The starting design is a three-helix minibinder of 83 residues, set against the Cor protein of Enterobacterales. All complexes here are computer models, and the binding outcomes drawn from them are predictions, not measurements.

Target: MKMINAAAVVLVSLMASGCASNTPPLCYNEAVVMKNRVSVPVFGIRKPVSTTEYLSGGSFGYQWVERSAFTDTSACDRLPVTE

Starting design: GKEKELKKLIIEFPLLKAYAAHSKDHEKIINILKQMLKEIERMIEEVKGEKRLFKKFKRLLKNLLILMAQVLAMIAAEEAHHQ

Folding the sequences together gives this model.
């Protein structure tokens, strides 16, 4: 079973409830989505091999995102790895 | 190609989810979601127009439809909570 179908069901359920995360982020990375600059909250920092990854997400789910997906990680790079 | 465009959306969607979960700029959230939806719809129509020539594009169409469902759910949730 592909995770895409399960993620769609979970997203619909979470969006219907409207719950927001109460955990404050450690820092924010900058990214570009559909040519729009957005400030992306980060809740974890890890370096499993040689590339730094940032735990990003909220009420719609969390996932580890590679540094290359962001345009500016300087604020989060000042913090030590958390995992 | 179509695979590159889908990979870009797959990379950007988690960033949009994280931004949307933590931002209070509901208008910007909705605008970016609608921009992504429009791009997904355009790609679906292009893949459907070529499906006879490219059997492997059936998997691309499935992935695009799943992503579209997720984006539509986020738009509905954001509009419900914004009001």
């Amino acid at each position: 079973m592909k995770m895409i179908n399960a993620a769609a069901v979970v997203l619909v359920s979470l969006m219907a409830s409207g719950c927001a995360s109460n955990t404050p982020p450690l820092c924010y990375n900058e990214a570009v989505v559909m040519k729009n600059r957005v400030s992306v909250p980060v809740f974890g920092i890890r370096k499993p091999v040689s590339t730094t990854e940032y735990l990003s997400g909220g009420s719609f789910g969390y996932q580890w995102v590679e540094r290359s997906a962001f345009t500016d990680t300087s604020a989060c790079d000042r913090l030590p790895v958390t995992e | 190609g179509k695979e590159k465009e889908l990979k870009k959306l797959i990379i950007e969607f988690p960033l949009l989810k994280a931004y949307a979960a933590h931002s209070k700029d509901h208008e910007k959230i909705i605008n970016i979601l609608k921009q992504m939806l429009k791009e997904i719809e355009r790609m679906i129509e292009e893949v459907k127009g070529e499906k006879r020539l490219f059997k492997k594009f059936k998997r691309l169409l499935k992935n695009l439809l799943i992503l579209m469902a997720q984006v539509l759910a986020m738009i509905a949730a954001e509009e419900a909570h914004h009001q």

Target residues carry the prefix Cor; all others are the binder's. Helix 1 lies across Cor's strands, with L15 nestled among Cor V33, V40, A69 and F70, A18 against Cor P41, S56 and G57, and Y19 on Cor V38. Helix 2 covers Cor M34 and N36, while helix 3 reaches Cor F60 through M74. Hydrogen bonds link E12 to the Cor M34 backbone, K28 to the Cor R37 backbone, and Q35 to Cor N36.

Each mutant is built on the template, the best design so far.

## Mutant 1

What follows from P to A at position 14, A to V at 73 and A to E at 77?

Prediction: The mutant scores level with the template, which stays. A14 meets Cor Q63 as proline does, V73 makes no steady contact, and E77 only grazes Cor F60. The E12 and Q35 hydrogen bonds disappear, suggesting that neither is essential.

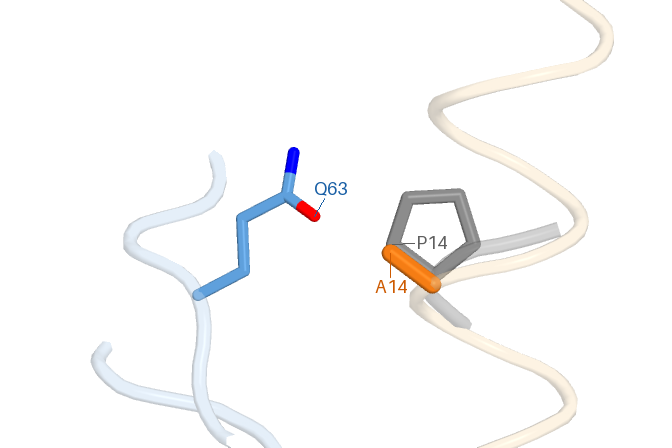
P to A at position 14 beside Cor Q63, with the old side chain gray, the new orange and the target's residues blue. Dashes in these pictures mark polar contacts in a single prediction; the text goes by what most predictions agree on, which may be fewer bonds.

## Mutant 2

How does the design fare with L to I at position 16, K to E at 62 and Q to R at 70?

Prediction: It scores about the same, and the template is kept. I16 preserves leucine's hydrophobic contact with Cor V33. Both charge changes fall on helix 3 positions with no steady hold on Cor.

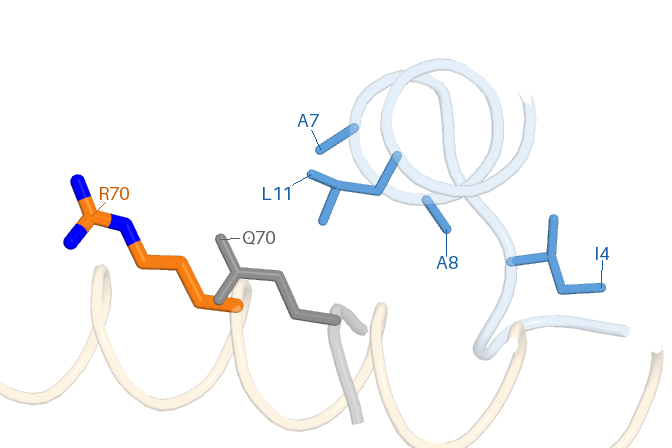
Q to R at position 70, with Cor I4, A7, A8 and L11.

## Mutant 3

What happens with E to L at position 12, A to K at 18, Y to F at 19 and M to L at 74?

Prediction: This mutant scores far below the template and has no reliable modelled pose. A long, charged lysine may not fit where A18 lies close against Cor P41, S56 and G57, though all four substitutions alter contact residues.

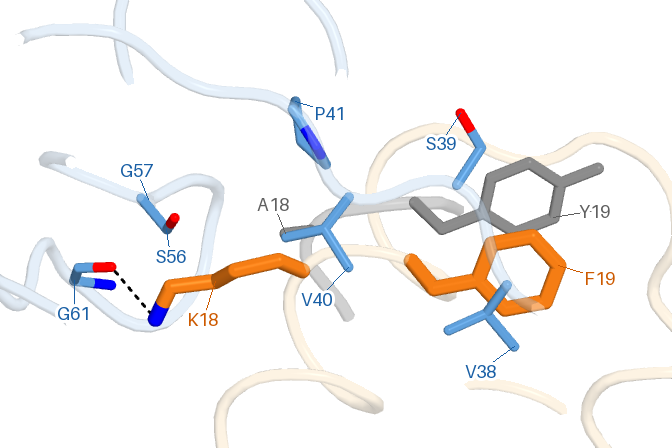
A to K at position 18 and Y to F at 19, with Cor V38, P41, S56 and G57.

## Mutant 4

What about E to Y at position 12, L to F at 15, E to N at 39 and R to E at 59?

Prediction: The score falls far below the template's, and the binder's placement is uncertain. Aromatic rings at 12 and 15 might crowd the patch around Cor V33, but the cause is not isolated.

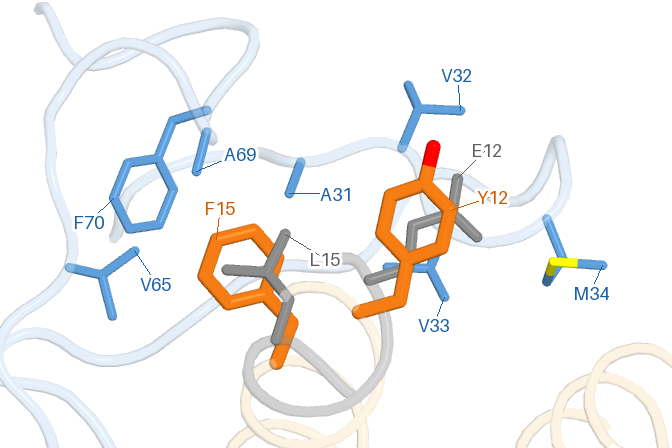
L to F at position 15 and E to Y at 12, near Cor V33, M34, A69 and F70.

## Mutant 5

What comes of E to K at position 5, Y to F at 19, R to Q at 59 and L to A at 72?

Prediction: The two designs score alike, so the template stands. F19 rests on Cor V38 just as tyrosine does, implying that the hydroxyl adds little. The other positions lie outside the interface.

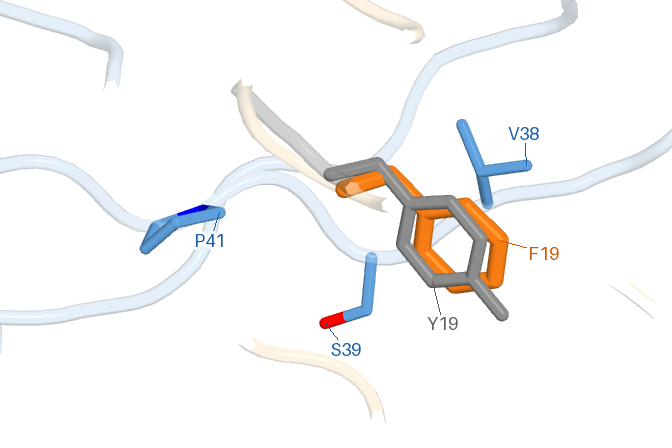
Y to F at position 19, with Cor V38, S39 and P41.

## Mutant 6

Where do L to V at position 15, A to P at 20 and K to E at 28 leave the design?

Prediction: It scores far below the template, and its pose shifts. The shorter V15 gains Cor A31 but loses Cor V40 and F70, while E28 gives up the hydrogen bond to Cor R37. Proline may also distort helix 1.

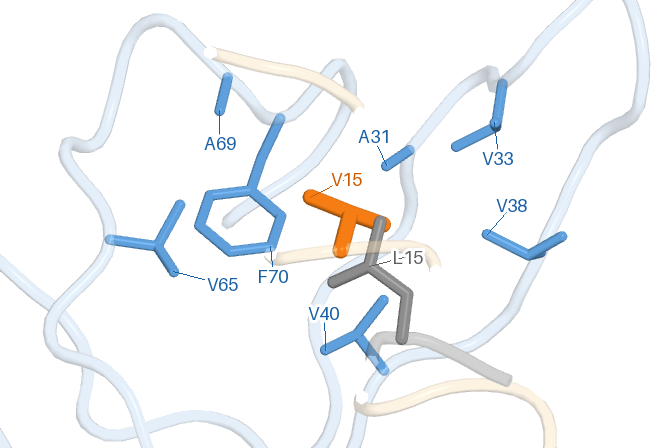
L to V at position 15, among Cor A31, V33, V40, A69 and F70.

## Mutant 7

What results from Y to M at position 19, I to V at 32 and A to L at 77?

Prediction: The mutant scores below the template. M19 still touches Cor V38, and V32 still meets Cor V33, M34 and N36, but these smaller side chains may pack less fully. L77 adds a contact with Cor F60, while E39 leaves Cor M34.

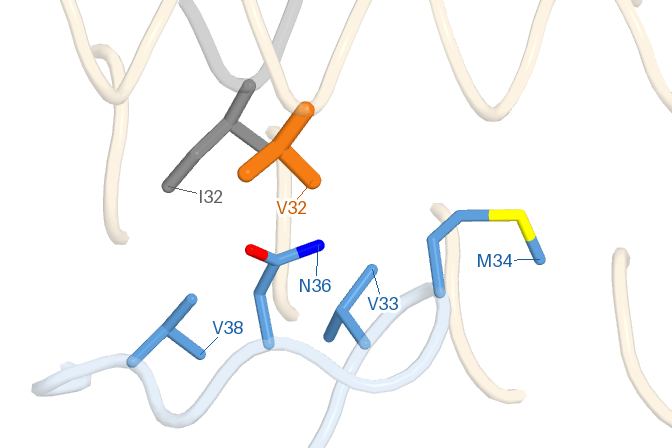
I to V at position 32, with Cor V33, M34, N36 and V38.

## Mutant 8

What is the effect of E to V at position 12, L to E at 15, A to V at 21 and M to Q at 36?

Prediction: It scores far below the template, with no dependable pose. Burying a carboxylate in L15's hydrophobic pocket is probably costly. V21 also adds bulk where alanine meets Cor G58, and Q36 makes a contact site for Cor M34 polar.

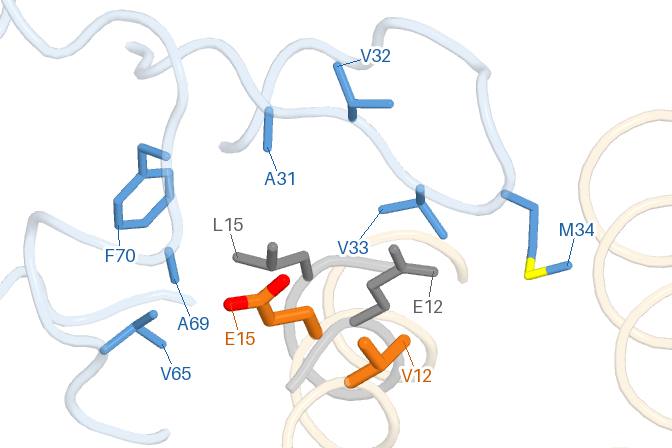
L to E at position 15 and E to V at 12, overlaid on the template's pose near Cor V33, M34 and F70.

## Mutant 9

How do E to S at position 5, Y to F at 19 and L to F at 67 play out?

Prediction: The mutant scores far above the template and replaces it. F67 reaches Cor F60, which leucine does not, and Q70 joins it there. S5 makes no steady contact, and F19 stays on Cor V38. Since mutant 5 carries F19 without benefit, the new aromatic pairing is the likeliest source of the gain.

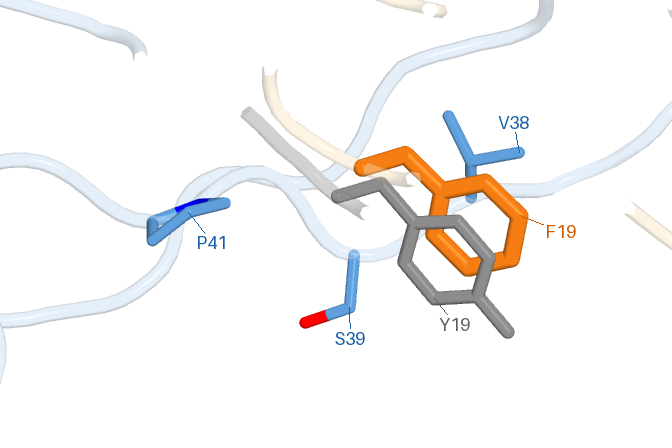
Y to F at position 19, beside Cor V38, S39 and P41.

## Mutant 10

What happens with P to S at position 14, K to E at 28, I to H at 32 and Q to A at 35?

Prediction: The design scores far below the new template. S14 keeps Cor Q63, but helix 2 seems to loosen. E28 cannot donate lysine's hydrogen bond to Cor R37, H32 trades Cor M34 for Cor V38, and A35 cannot bond to Cor N36.

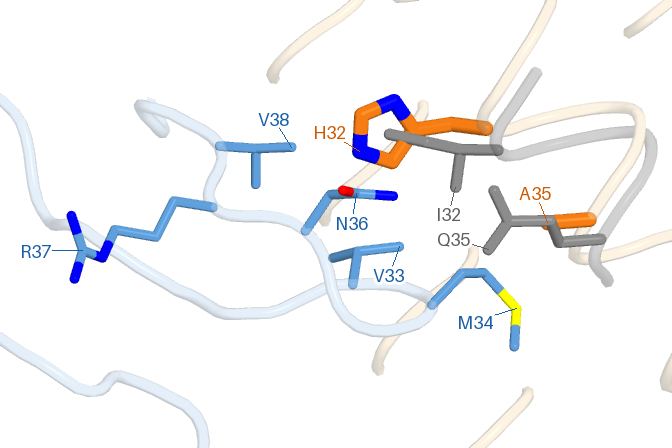
I to H at position 32 and Q to A at 35, with Cor V33, M34, N36, R37 and V38.

## Mutant 11

What about E to P at position 12, F to L at 19 and F to T at 67?

Prediction: This one scores far below the template and lacks a trustworthy pose. The rings that cover Cor V38 and F60 are both gone, and proline may disrupt helix 1 beside Cor V33.

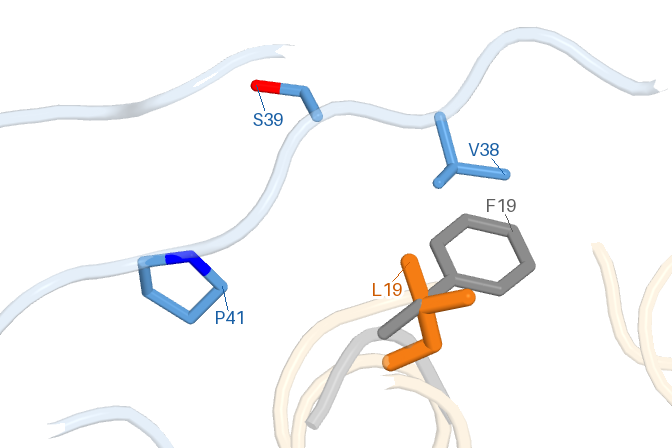
F to L at position 19, with Cor V38, S39 and P41.

## Mutant 12

What follows from K to R at position 17, E to D at 39, F to E at 67 and A to L at 73?

Prediction: Its score lands far below the template's. R17 retains Cor F60, D39 still only brushes Cor M34, and L73 makes no steady contact. The charged E67 loses Cor F60, a plausible cause, and I32 slips off Cor V33.

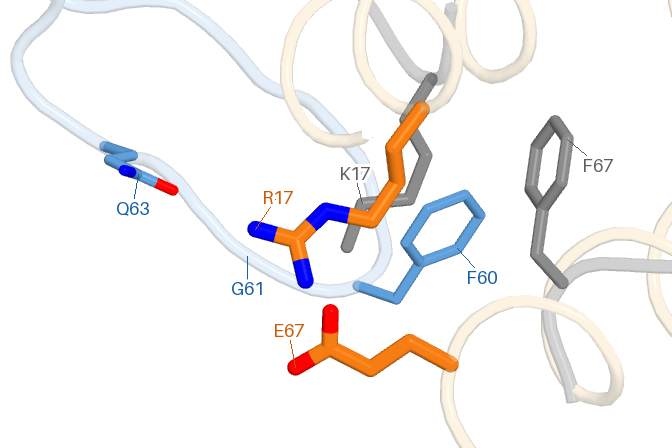
K to R at position 17 and F to E at 67, with Cor F60, G61 and Q63.

## Mutant 13

How does the design respond to E to M at position 12, A to Y at 20 and F to I at 67?

Prediction: It scores far below the template. M12 lies against Cor V33 and M34 without glutamate's hydrogen bond. Y20 keeps alanine's contact with Cor F60, but I67 and A21 lose theirs, suggesting that hydrophobicity alone is insufficient at 67.

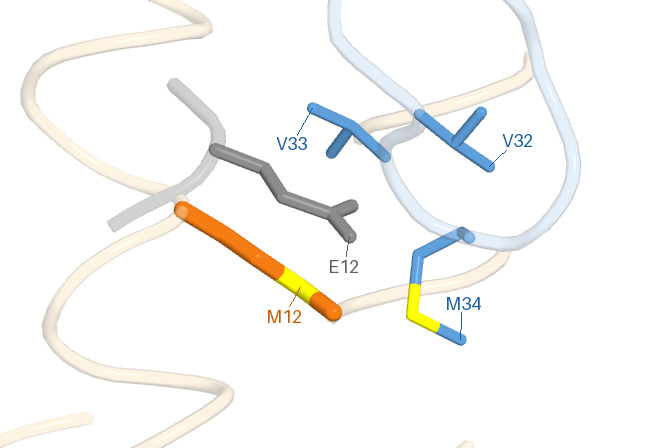
E to M at position 12, with Cor V32, V33 and M34.

## Mutant 14

What comes of K to P at position 2, F to Y at 19 and F to L at 67?

Prediction: The mutant scores below the template. P2 is away from the interface and Y19 keeps Cor V38, but both L67 and Q70 lose Cor F60. This again points to the ring at 67.

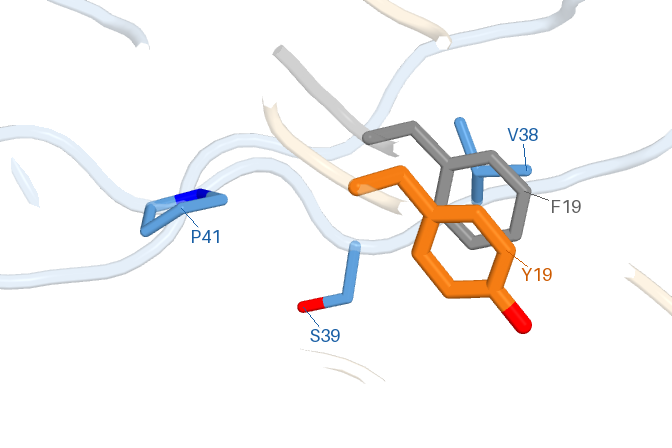
F to Y at position 19, with Cor V38, S39 and P41.

## Mutant 15

What results from K to P at position 2, F to H at 13, P to A at 14 and L to A at 72?

Prediction: It scores above the template, and all four substitutions carry forward. Only position 14 touches the target, at Cor Q63 as before, and the E12 and Q35 hydrogen bonds vanish. The contacts do not explain the gain. Alanine suits a helix better than proline, yet mutant 1 carries it without improving.

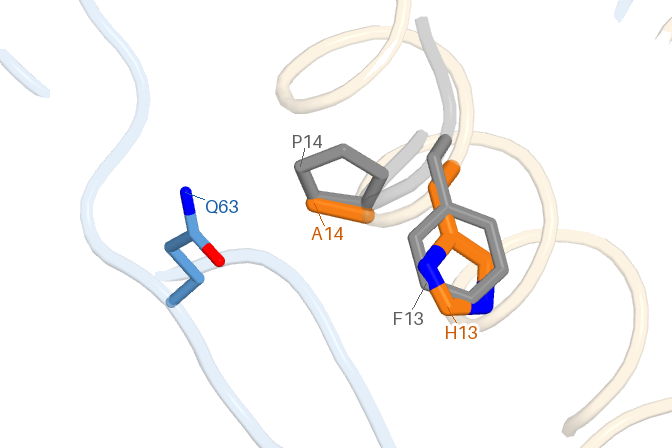
P to A at position 14 and F to H at 13, with Cor Q63.

## Mutant 16

What is the effect of H to F at position 13, F to Y at 19, E to K at 50 and L to K at 61?

Prediction: The mutant scores on a par with the template, which remains. Y19 holds Cor V38, and the other three have no steady target contact. The E12 and Q35 hydrogen bonds return to no net advantage, while A18 loses Cor P41.

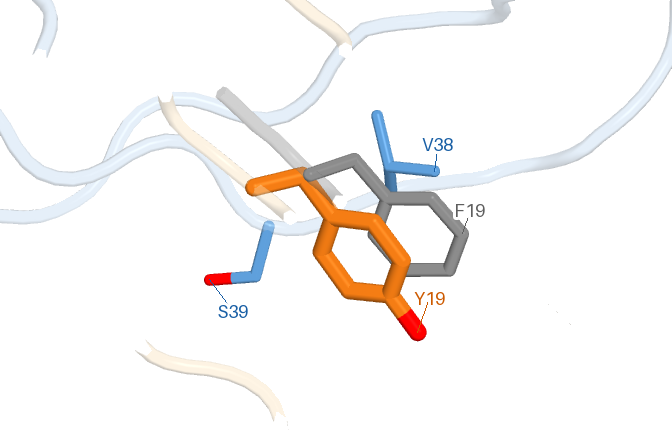
F to Y at position 19, with Cor V38 and S39.

## What Cor asks of a binder

The best design is mutant 15, which scores far above the start and has a confidently predicted interface. It combines S5, F19 and F67 with P2, H13, A14 and A72.

Final design: GPEKSLKKLIIEHALLKAFAAHSKDHEKIINILKQMLKEIERMIEEVKGEKRLFKKFKRLLKNLLIFMAQVAAMIAAEEAHHQ

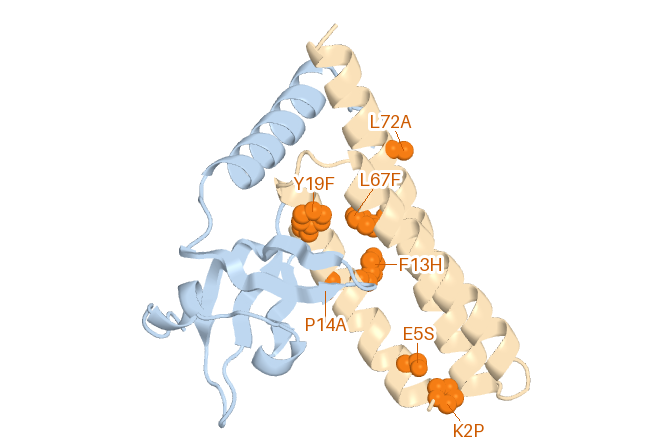
The final complex, with Cor pale blue, the binder pale orange and side chains that differ from the start as orange spheres.

Substitutions always come in groups, so preferences at single positions are inferences. The predictions favor phenylalanine at 67 against Cor F60, surrounded by K17, A20, A21, Q70 and M74. They also favor leucine at 15 in the hydrophobic pocket by Cor V33, V40, V65 and F70, a small residue at 18, and either aromatic, F or Y, at 19 on Cor V38. On helix 2, they favor I32 across Cor V33, M34 and N36, and K28 bonded to the Cor R37 backbone.

E12 is worth keeping, since every mutant replacing it scores far below its template, although its hydrogen bond appears dispensable. The predictions weigh against resizing or charging position 15, a bulky charge at 18, glutamate at 28, prolines at 12 or 20, and any loss of the ring at 19 or 67.